Side-chain substitutions in a minibinder against a thermonuclease family protein

The target, a thermonuclease family protein from a Hyphomicrobiales bacterium: MILLAVRQTGLLAPQTGNFIAVDGDSLRQAGRDYRLHGIDAPELHQSCARMEETYPCGREAKRALGHLVRGKTLECVTLDGDRYGRGVVQCRAEGLDINAEIVRLGWAIAYTKHSEEYLDEEAQARRDQSGLWQGTFEPPQKWRERNRNSLLRGDQDE

The starting binder, of 85 residues: MTVEELVKLREEVRDEFWEIALPLAKEITALHKELAKYGNDPDDPDARVLMEAIAETRQELEAVINAKKEVLRALRRAIEEAEAQ

Computed backbone of the complex, before any changes:
Amino acid sequence: MILLAVRQTGLLAPQTGNFIAVDGDSLRQAGRDYRLHGIDAPELHQSCARMEETYPCGREAKRALGHLVRGKTLECVTLDGDRYGRGVVQCRAEGLDINAEIVRLGWAIAYTKHSEEYLDEEAQARRDQSGLWQGTFEPPQKWRERNRNSLLRGDQDE
Amino acid sequence: MTVEELVKLREEVRDEFWEIALPLAKEITALHKELAKYGNDPDDPDARVLMEAIAETRQELEAVINAKKEVLRALRRAIEEAEAQ
Repeated sequence: MILLAVRQTGLLAPQTGNFIAVDGDSLRQAGRDYRLHGIDAPELHQSCARMEETYPCGREAKRALGHLVRGKTLECVTLDGDRYGRGVVQCRAEGLDINAEIVRLGWAIAYTKHSEEYLDEEAQARRDQSGLWQGTFEPPQKWRERNRNSLLRGDQDE
Repeated sequence: MTVEELVKLREEVRDEFWEIALPLAKEITALHKELAKYGNDPDDPDARVLMEAIAETRQELEAVINAKKEVLRALRRAIEEAEAQ
């Protein structure tokens, strides 16, 4: 009973309001972090390649998510919790589905380990060569595995 | 149906899901705020009523989430078939 009550409070939906992007697939509100459901973005310090040059794709993904949420009121539904106690959310920024949009812009990929929902948006981004699809990139999960000991916070197994 | 029609239907399903799910999520949040007034004490009868209401509302939300998953999975297959033509 005590364990059940603790688990239920750990899955609280964020309040309607303002958020900031902390990386390409995570948001923060009032000191709490939330992970966007069904997507996986480059880690903040991850680099990618385009036109024979490396570029900071993790920072670009964060900037893209930041533009989607900056100055906007978000509404979110918590669909699940992750193993680190973060709420796993689907959010709309004044009507815009930001989980879908960040994938459509090509700055996150569909994370089929948890959901097939955004595969069509990923296919569209790939066809349009948007974001990450301008060039080549290591899938974020594989990058996390290679870089696990250097990451500042928590396990990146999402 | 055409790919365009199927994509539009997918967006309609996502919108319908949102209209149903968002009020449930807000209700869960409101119930948790009320529960907090009792210190989350599992032995308080009033807290137990709130815990049961939260569980029931969460179960309803999970059912809506699962229904959306099934419909969207079917639509994805239909879109793939239409694109292959």

The binder laid two helices across the target's strand residues 75–79 and 90–92, with Trp18 of its first helix spanning target Glu75, Cys76, Val77, Gln90, Cys91 and Arg92. Basic binder side chains met an acidic patch formed by target Glu116, Glu117, Asp120 and Glu121, while binder His32 reached the target's N-terminal segment. All structures and binding outcomes were computed, not measured. Each mutant was made from, and compared with, the best binder so far, called the template.

1. The I65V mutant was predicted to engage the target less strongly than the template did. Ile65, in the second helix, had packed against target Leu79, which valine, a carbon shorter, only grazed. The binder also shifted, losing its Asp15 salt bridge to target Arg92 and its His32 contacts with target Gln8 and Leu12.

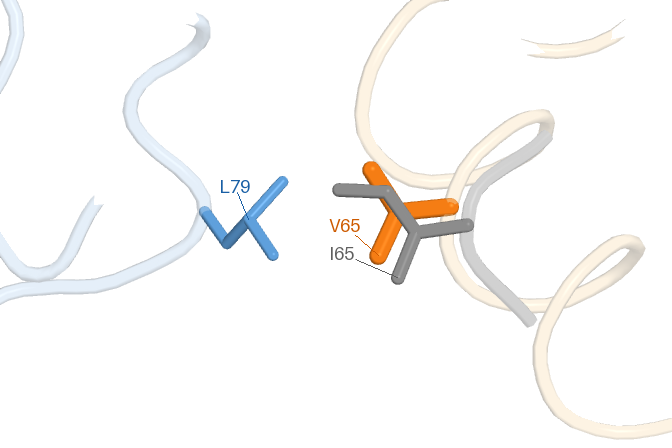
I65V beside target Leu79, with the old side chain gray, the new one orange and target residues blue. Only one of the repeated predictions is pictured each time, with dashes for its possible hydrogen bonds; only those that persist from model to model count as bonds in the text.

2. Introducing A21M produced a predicted gain in binding, and the mutant became the template. Both side chains packed against target Val77, but the long, flexible methionine probably covered this hydrophobic spot more fully. Binder His32 meanwhile exchanged target Gln8 and Leu12 for Gly10.

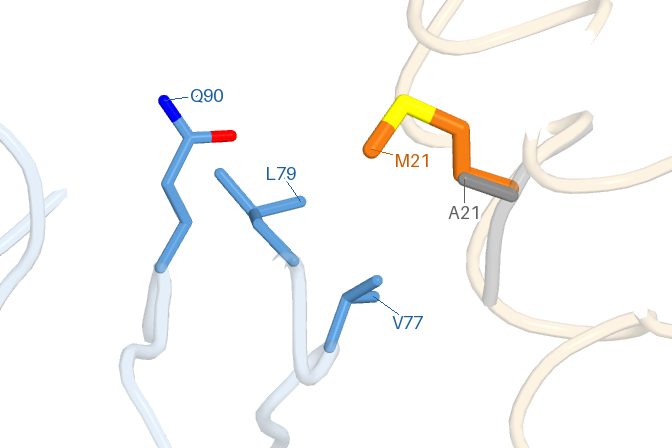
A21M with target Val77, Leu79 and Gln90.

3. For modelled binding, M21Q/H32Y was detrimental. Polar Gln21 made only glancing contact with target Val77 and Gln90. His32 had packed against target Thr9 and Gly10 and hydrogen-bonded to the Gly10 backbone, whereas tyrosine found no stable partner. Either loss could have been responsible.

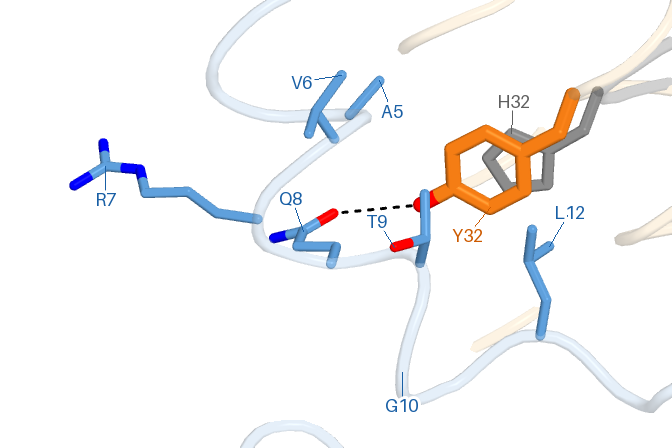
H32Y with target residues Ala5 through Gly10 and Leu12.

4. Following V7K/R14K/H32Q, the complex was predicted to be more stable, and all three substitutions were carried forward. Lys7 formed a salt bridge with target Asp120, where valine had made no lasting contact. Gln32 left target Thr9 and Gly10 to pack against Leu12 and hydrogen-bond to the Leu11 and Ala13 backbone, and binder Arg58 gained a bond to the target's Gln8 backbone. Lys14 kept arginine's bond to the backbone of target Glu117 but not its salt bridges to Glu117 and Glu121; binder Arg10 also lost its bridge to Glu121. The new contacts apparently outweighed these losses, although no substitution could be credited alone.

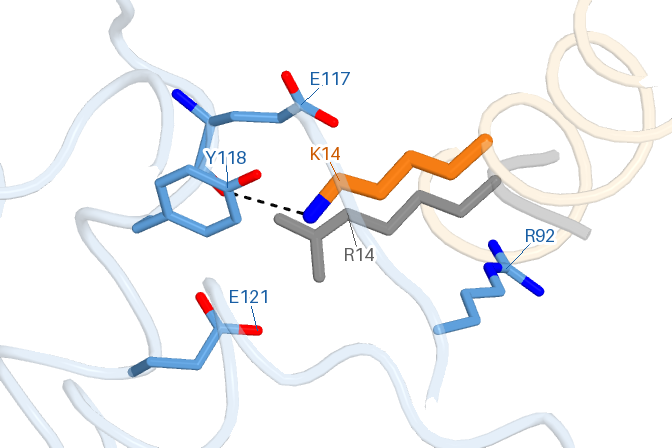
R14K with target Arg92, Glu117, Tyr118 and Glu121.

5. The A55E mutant was expected to bind about as tightly as the template, which was retained. Ala55, in the second helix, had merely brushed target Gln8, and glutamate made no persistent contact, so little was gained or lost.

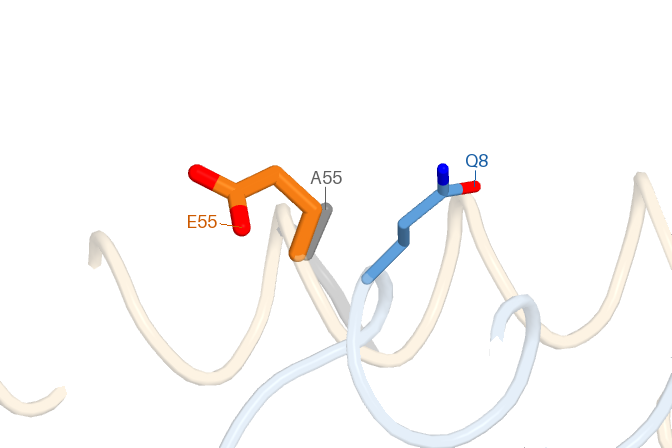
A55E near target Gln8.

6. Predicted affinity following K14R/W18R turned out far lower. The mutant could not be placed reliably on the target, leaving its contacts unknown. Since earlier templates had carried Arg14, the likelier cause was W18R, which replaced a broad aromatic ring with a positive charge next to target Arg92.

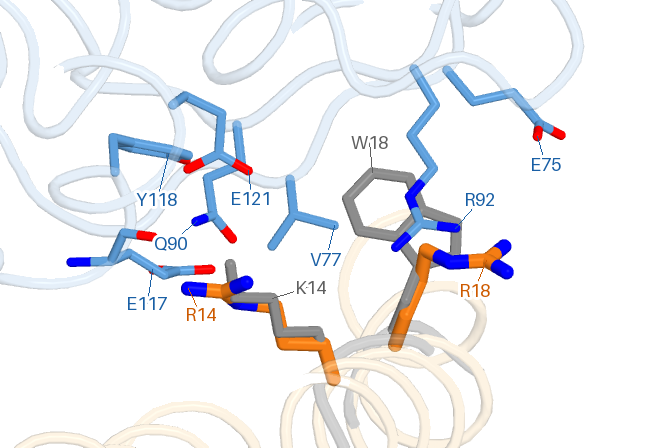
W18R and K14R, overlaid on the template's pose, with target Glu75, Val77, Gln90, Arg92, Glu117, Tyr118 and Glu121.

7. The A78Q mutant engaged the modelled target about as strongly as the template did and was not kept. Position 78 of the second helix lay outside the interface with either side chain. Binder Leu22 lost contact with target Val77, at no evident cost.

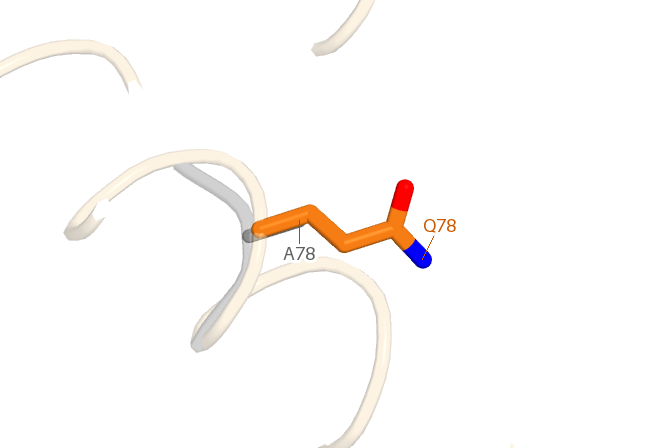
A78Q, with no target residue close enough to be drawn.

8. Introduced into the template, M51E/L61F produced a loss in computed binding. Glu51 gave up methionine's packing against target Ala5, and the bulkier Phe61 contacted target Thr78 and Leu79 instead of Val77. Binder Met21 also lost Val77, while Gln32 traded its contacts with target Leu12 and Ala13 for Gly10. Poorer coverage of Val77 was a plausible cause, though the substitutions were not separated.

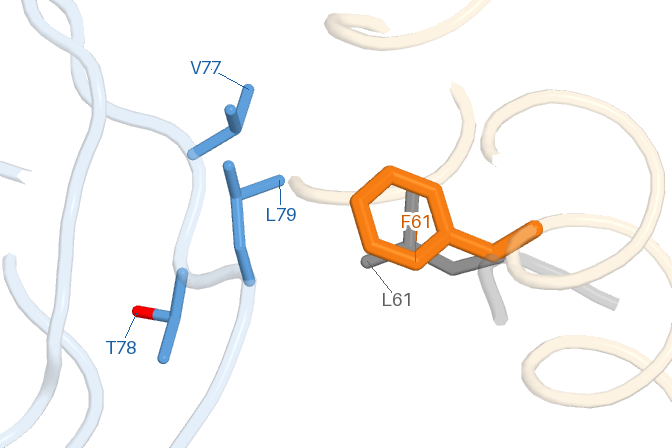
L61F with target Val77, Thr78 and Leu79.

9. For predicted binding, Q32N/M51L/A55Y was roughly neutral, and the template stood. The shorter Asn32 lost glutamine's backbone hydrogen bonds and rested on target Gly10. Leu51 exchanged target Ala5 for Leu3 and Arg7, Tyr55 packed against target Ile2 and Val6, and binder Arg58 switched its backbone bond from target Gln8 to Thr78. New packing may have offset the lost bonds.

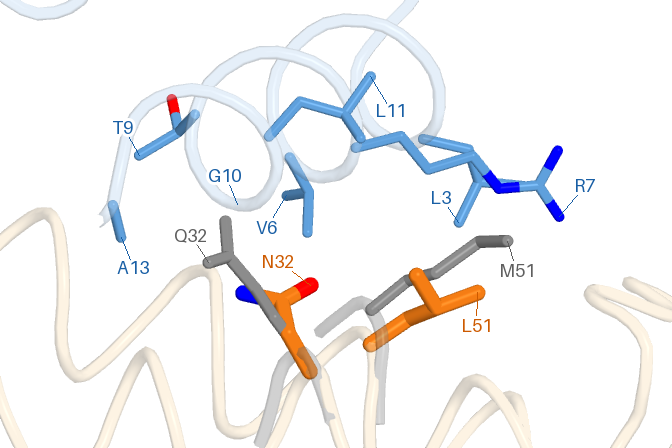
Q32N and M51L with target Leu3, Val6, Arg7, Thr9, Gly10, Leu11 and Ala13.

10. Following K14Y/D15Y/W18Q, the computed complex was far less stable, and no dependable binding arrangement emerged. These substitutions removed the lysine bonded to the backbone of target Glu117, the aspartate paired with target Arg92 and the tryptophan covering the strands. Their separate costs could not be distinguished.

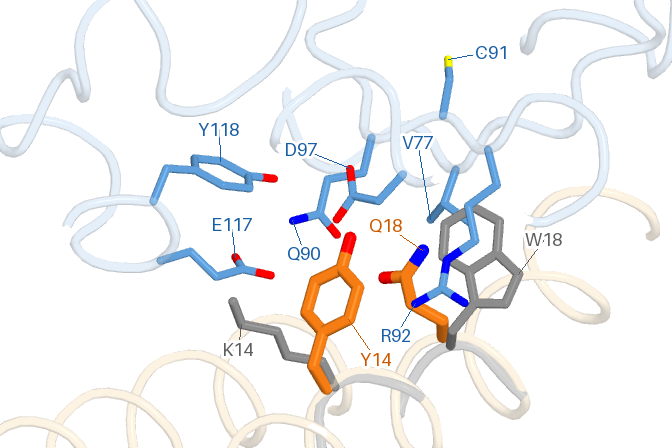
W18Q and K14Y, overlaid on the template's pose, with target Val77, Gln90, Cys91, Arg92, Asp97, Glu117 and Tyr118.

11. The K14R/W18Y/Q32Y mutant was predicted to bind far less tightly than the template. Tyr18 packed against target Val77 and Arg92 and hydrogen-bonded to the Glu75 backbone, but lost tryptophan's reach to Cys76, Gln90 and Cys91. Tyr32 replaced glutamine's backbone bonds with packing on target Val6 and Gly10. Although Arg14 regained a salt bridge with target Glu121, the binder shifted, its Leu61 left target Val77, and its Lys7 lost target Asp120 and approached the like-charged Arg127.

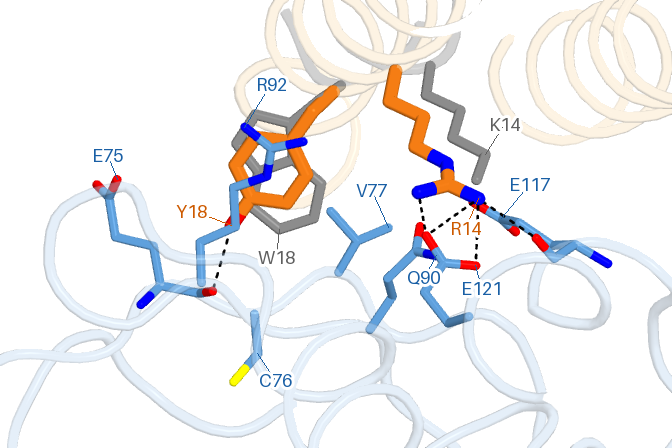
W18Y and K14R with target Glu75, Cys76, Val77, Gln90, Arg92, Glu117 and Glu121.

12. Predicted affinity following I65V, now tested in the current template, was essentially unchanged, and Ile65 was retained. Unlike in the first mutant, valine still packed against target Leu79, although binder Leu22 lost target Val77. The cost of shortening this side chain evidently depended on the rest of the interface.

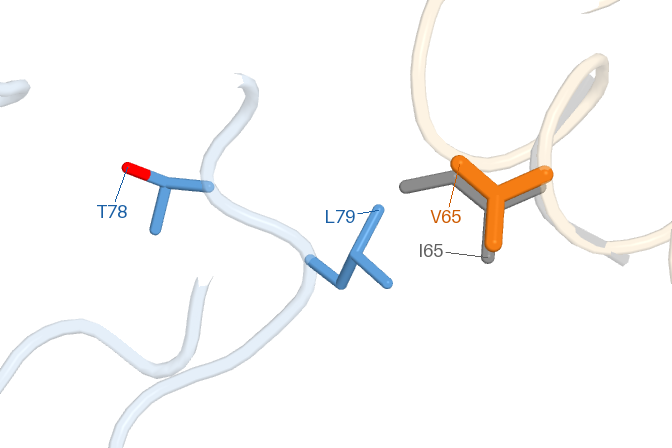
I65V with target Thr78 and Leu79.

13. The W18Y mutant engaged the modelled target far less strongly than the template did. Tyrosine again contacted target Val77, Arg92 and the Glu75 backbone without reaching Cys76, Gln90 or Cys91. Its hydrogen bond apparently could not compensate for the surface that tryptophan's larger ring had covered. This substitution alone could therefore have explained the loss in mutant 11.

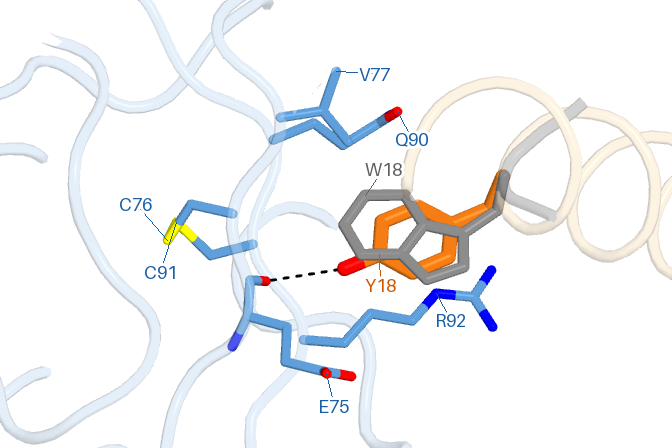
W18Y with target Glu75, Cys76, Val77, Gln90, Cys91 and Arg92.

14. Introducing D15Y/M51R/L61V produced a large predicted loss in binding. Uncharged Tyr15 could not maintain the salt bridge to target Arg92, Arg51 lost methionine's contact with target Ala5, and the shorter Val61 left target Val77 and only skimmed Thr78. Each substitution removed an interaction, so none could be singled out.

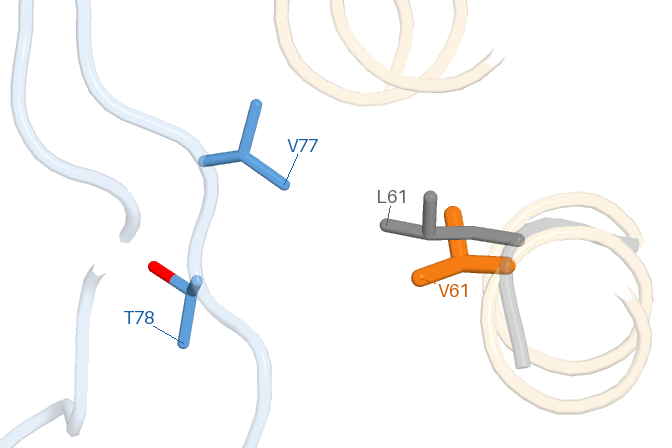
L61V with target Val77 and Thr78.

15. For computed binding, M21V/A55L was strongly detrimental. Val21 still packed against target Val77, and Leu55 gained target Ala5, but binder Trp18 lost target Cys76 and binder Gln32 lost target Leu12. Short, branched valine may have filled methionine's space poorly, though the contacts did not fully explain so large a drop.

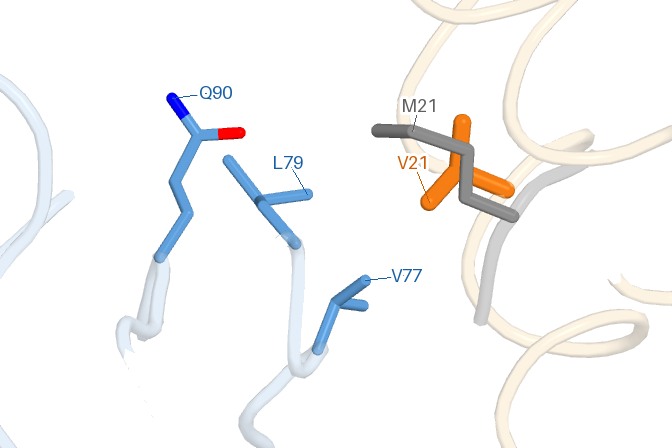
M21V with target Val77, Leu79 and Gln90.

16. Following P42V, the modelled complex was about equally stable, and proline was kept. Pro42, in the loop between the binder's helices, had packed against target Ile2, whereas valine only grazed Leu4. The bond from binder Arg58 to the target's Gln8 backbone also disappeared without apparent penalty.

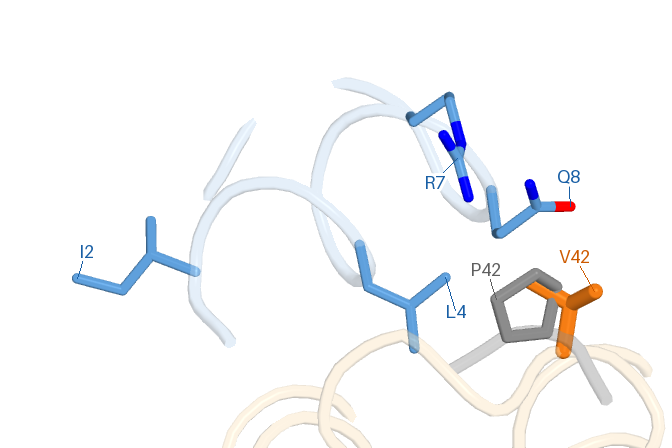
P42V with target Ile2, Leu4, Arg7 and Gln8.

17. The P42A mutant was predicted to bind about as tightly as the template, which again stood. Alanine lost target Ile2 and scarcely reached Gln8. Binder Leu22, Gln32 and Arg58 lost contacts with target Val77, Leu12 and Gln8, respectively, suggesting that these, like the loop contact, contributed little.

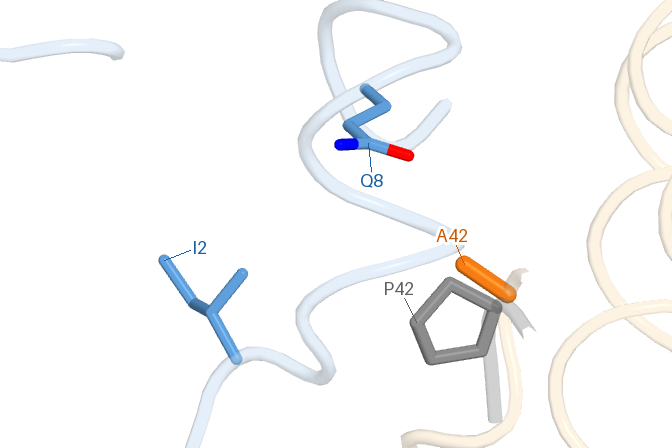
P42A with target Ile2 and Gln8.

18. Predicted affinity following T29S/L72H turned out higher, and both substitutions were kept. Thr29 had only skirted target Ala13, Pro14 and Gln15, whereas the smaller serine hydrogen-bonded to Gln15. His72 packed against target Glu117 as leucine had, perhaps suiting the acidic surface better through its polarity. Binder Lys68 gained packing on Glu117 but lost its bond to target Gln90, and binder Glu11 came near the like-charged target Asp120. Neither substitution was tested alone.

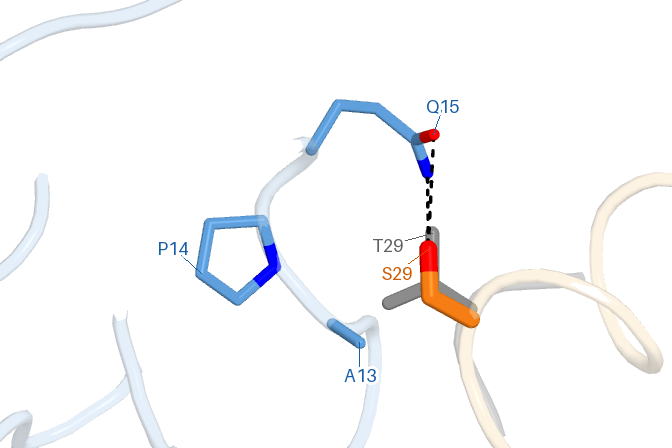
T29S with target Ala13, Pro14 and Gln15.

The best design was mutant 18, carrying V7K/R14K/A21M/T29S/H32Q/L72H, with a confidently modelled interface and far stronger predicted binding than the starting binder: MTVEELKKLREEVKDEFWEIMLPLAKEISALQKELAKYGNDPDDPDARVLMEAIAETRQELEAVINAKKEVHRALRRAIEEAEAQ

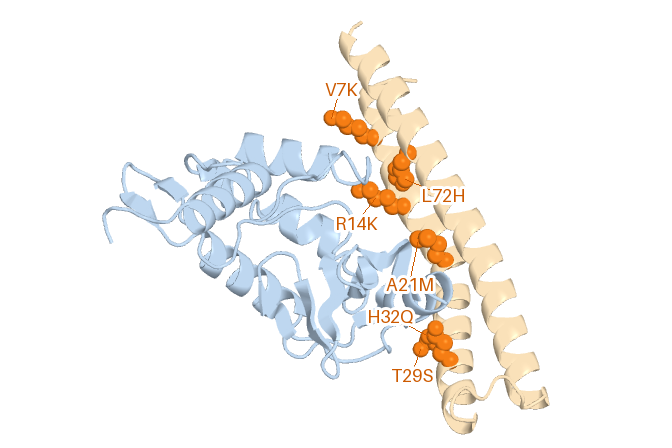
The final complex, with the target pale blue, the binder pale orange and side chains that differ from the start as orange spheres.

Against this target, the predictions favored tryptophan at binder position 18, spread across the strands; even tyrosine was a poor replacement. Around it they favored aliphatic coverage of target Val77 and Leu79 by Met21, Leu61 and Ile65. Methionine outperformed alanine at 21, while glutamine or valine there, and phenylalanine or valine at 61, appeared only in combined mutants with weaker predicted binding.

The favored rim was complementary in charge, with binder Lys7, Lys14, Lys68 and Arg76 facing the acidic patch, Asp15 paired with target Arg92, and Lys26 with target Glu75. Polar Ser29 and Gln32 supplied hydrogen bonds to target residues 11–15 and His72 lay against target Glu117, although each was adopted alongside other substitutions. Changes at binder positions 42, 55 and 78 offered no benefit. The predictions argued most clearly against replacing Trp18 and, less certainly, against uncovering target Val77, removing the binder's Asp15 or placing tyrosine at its position 32.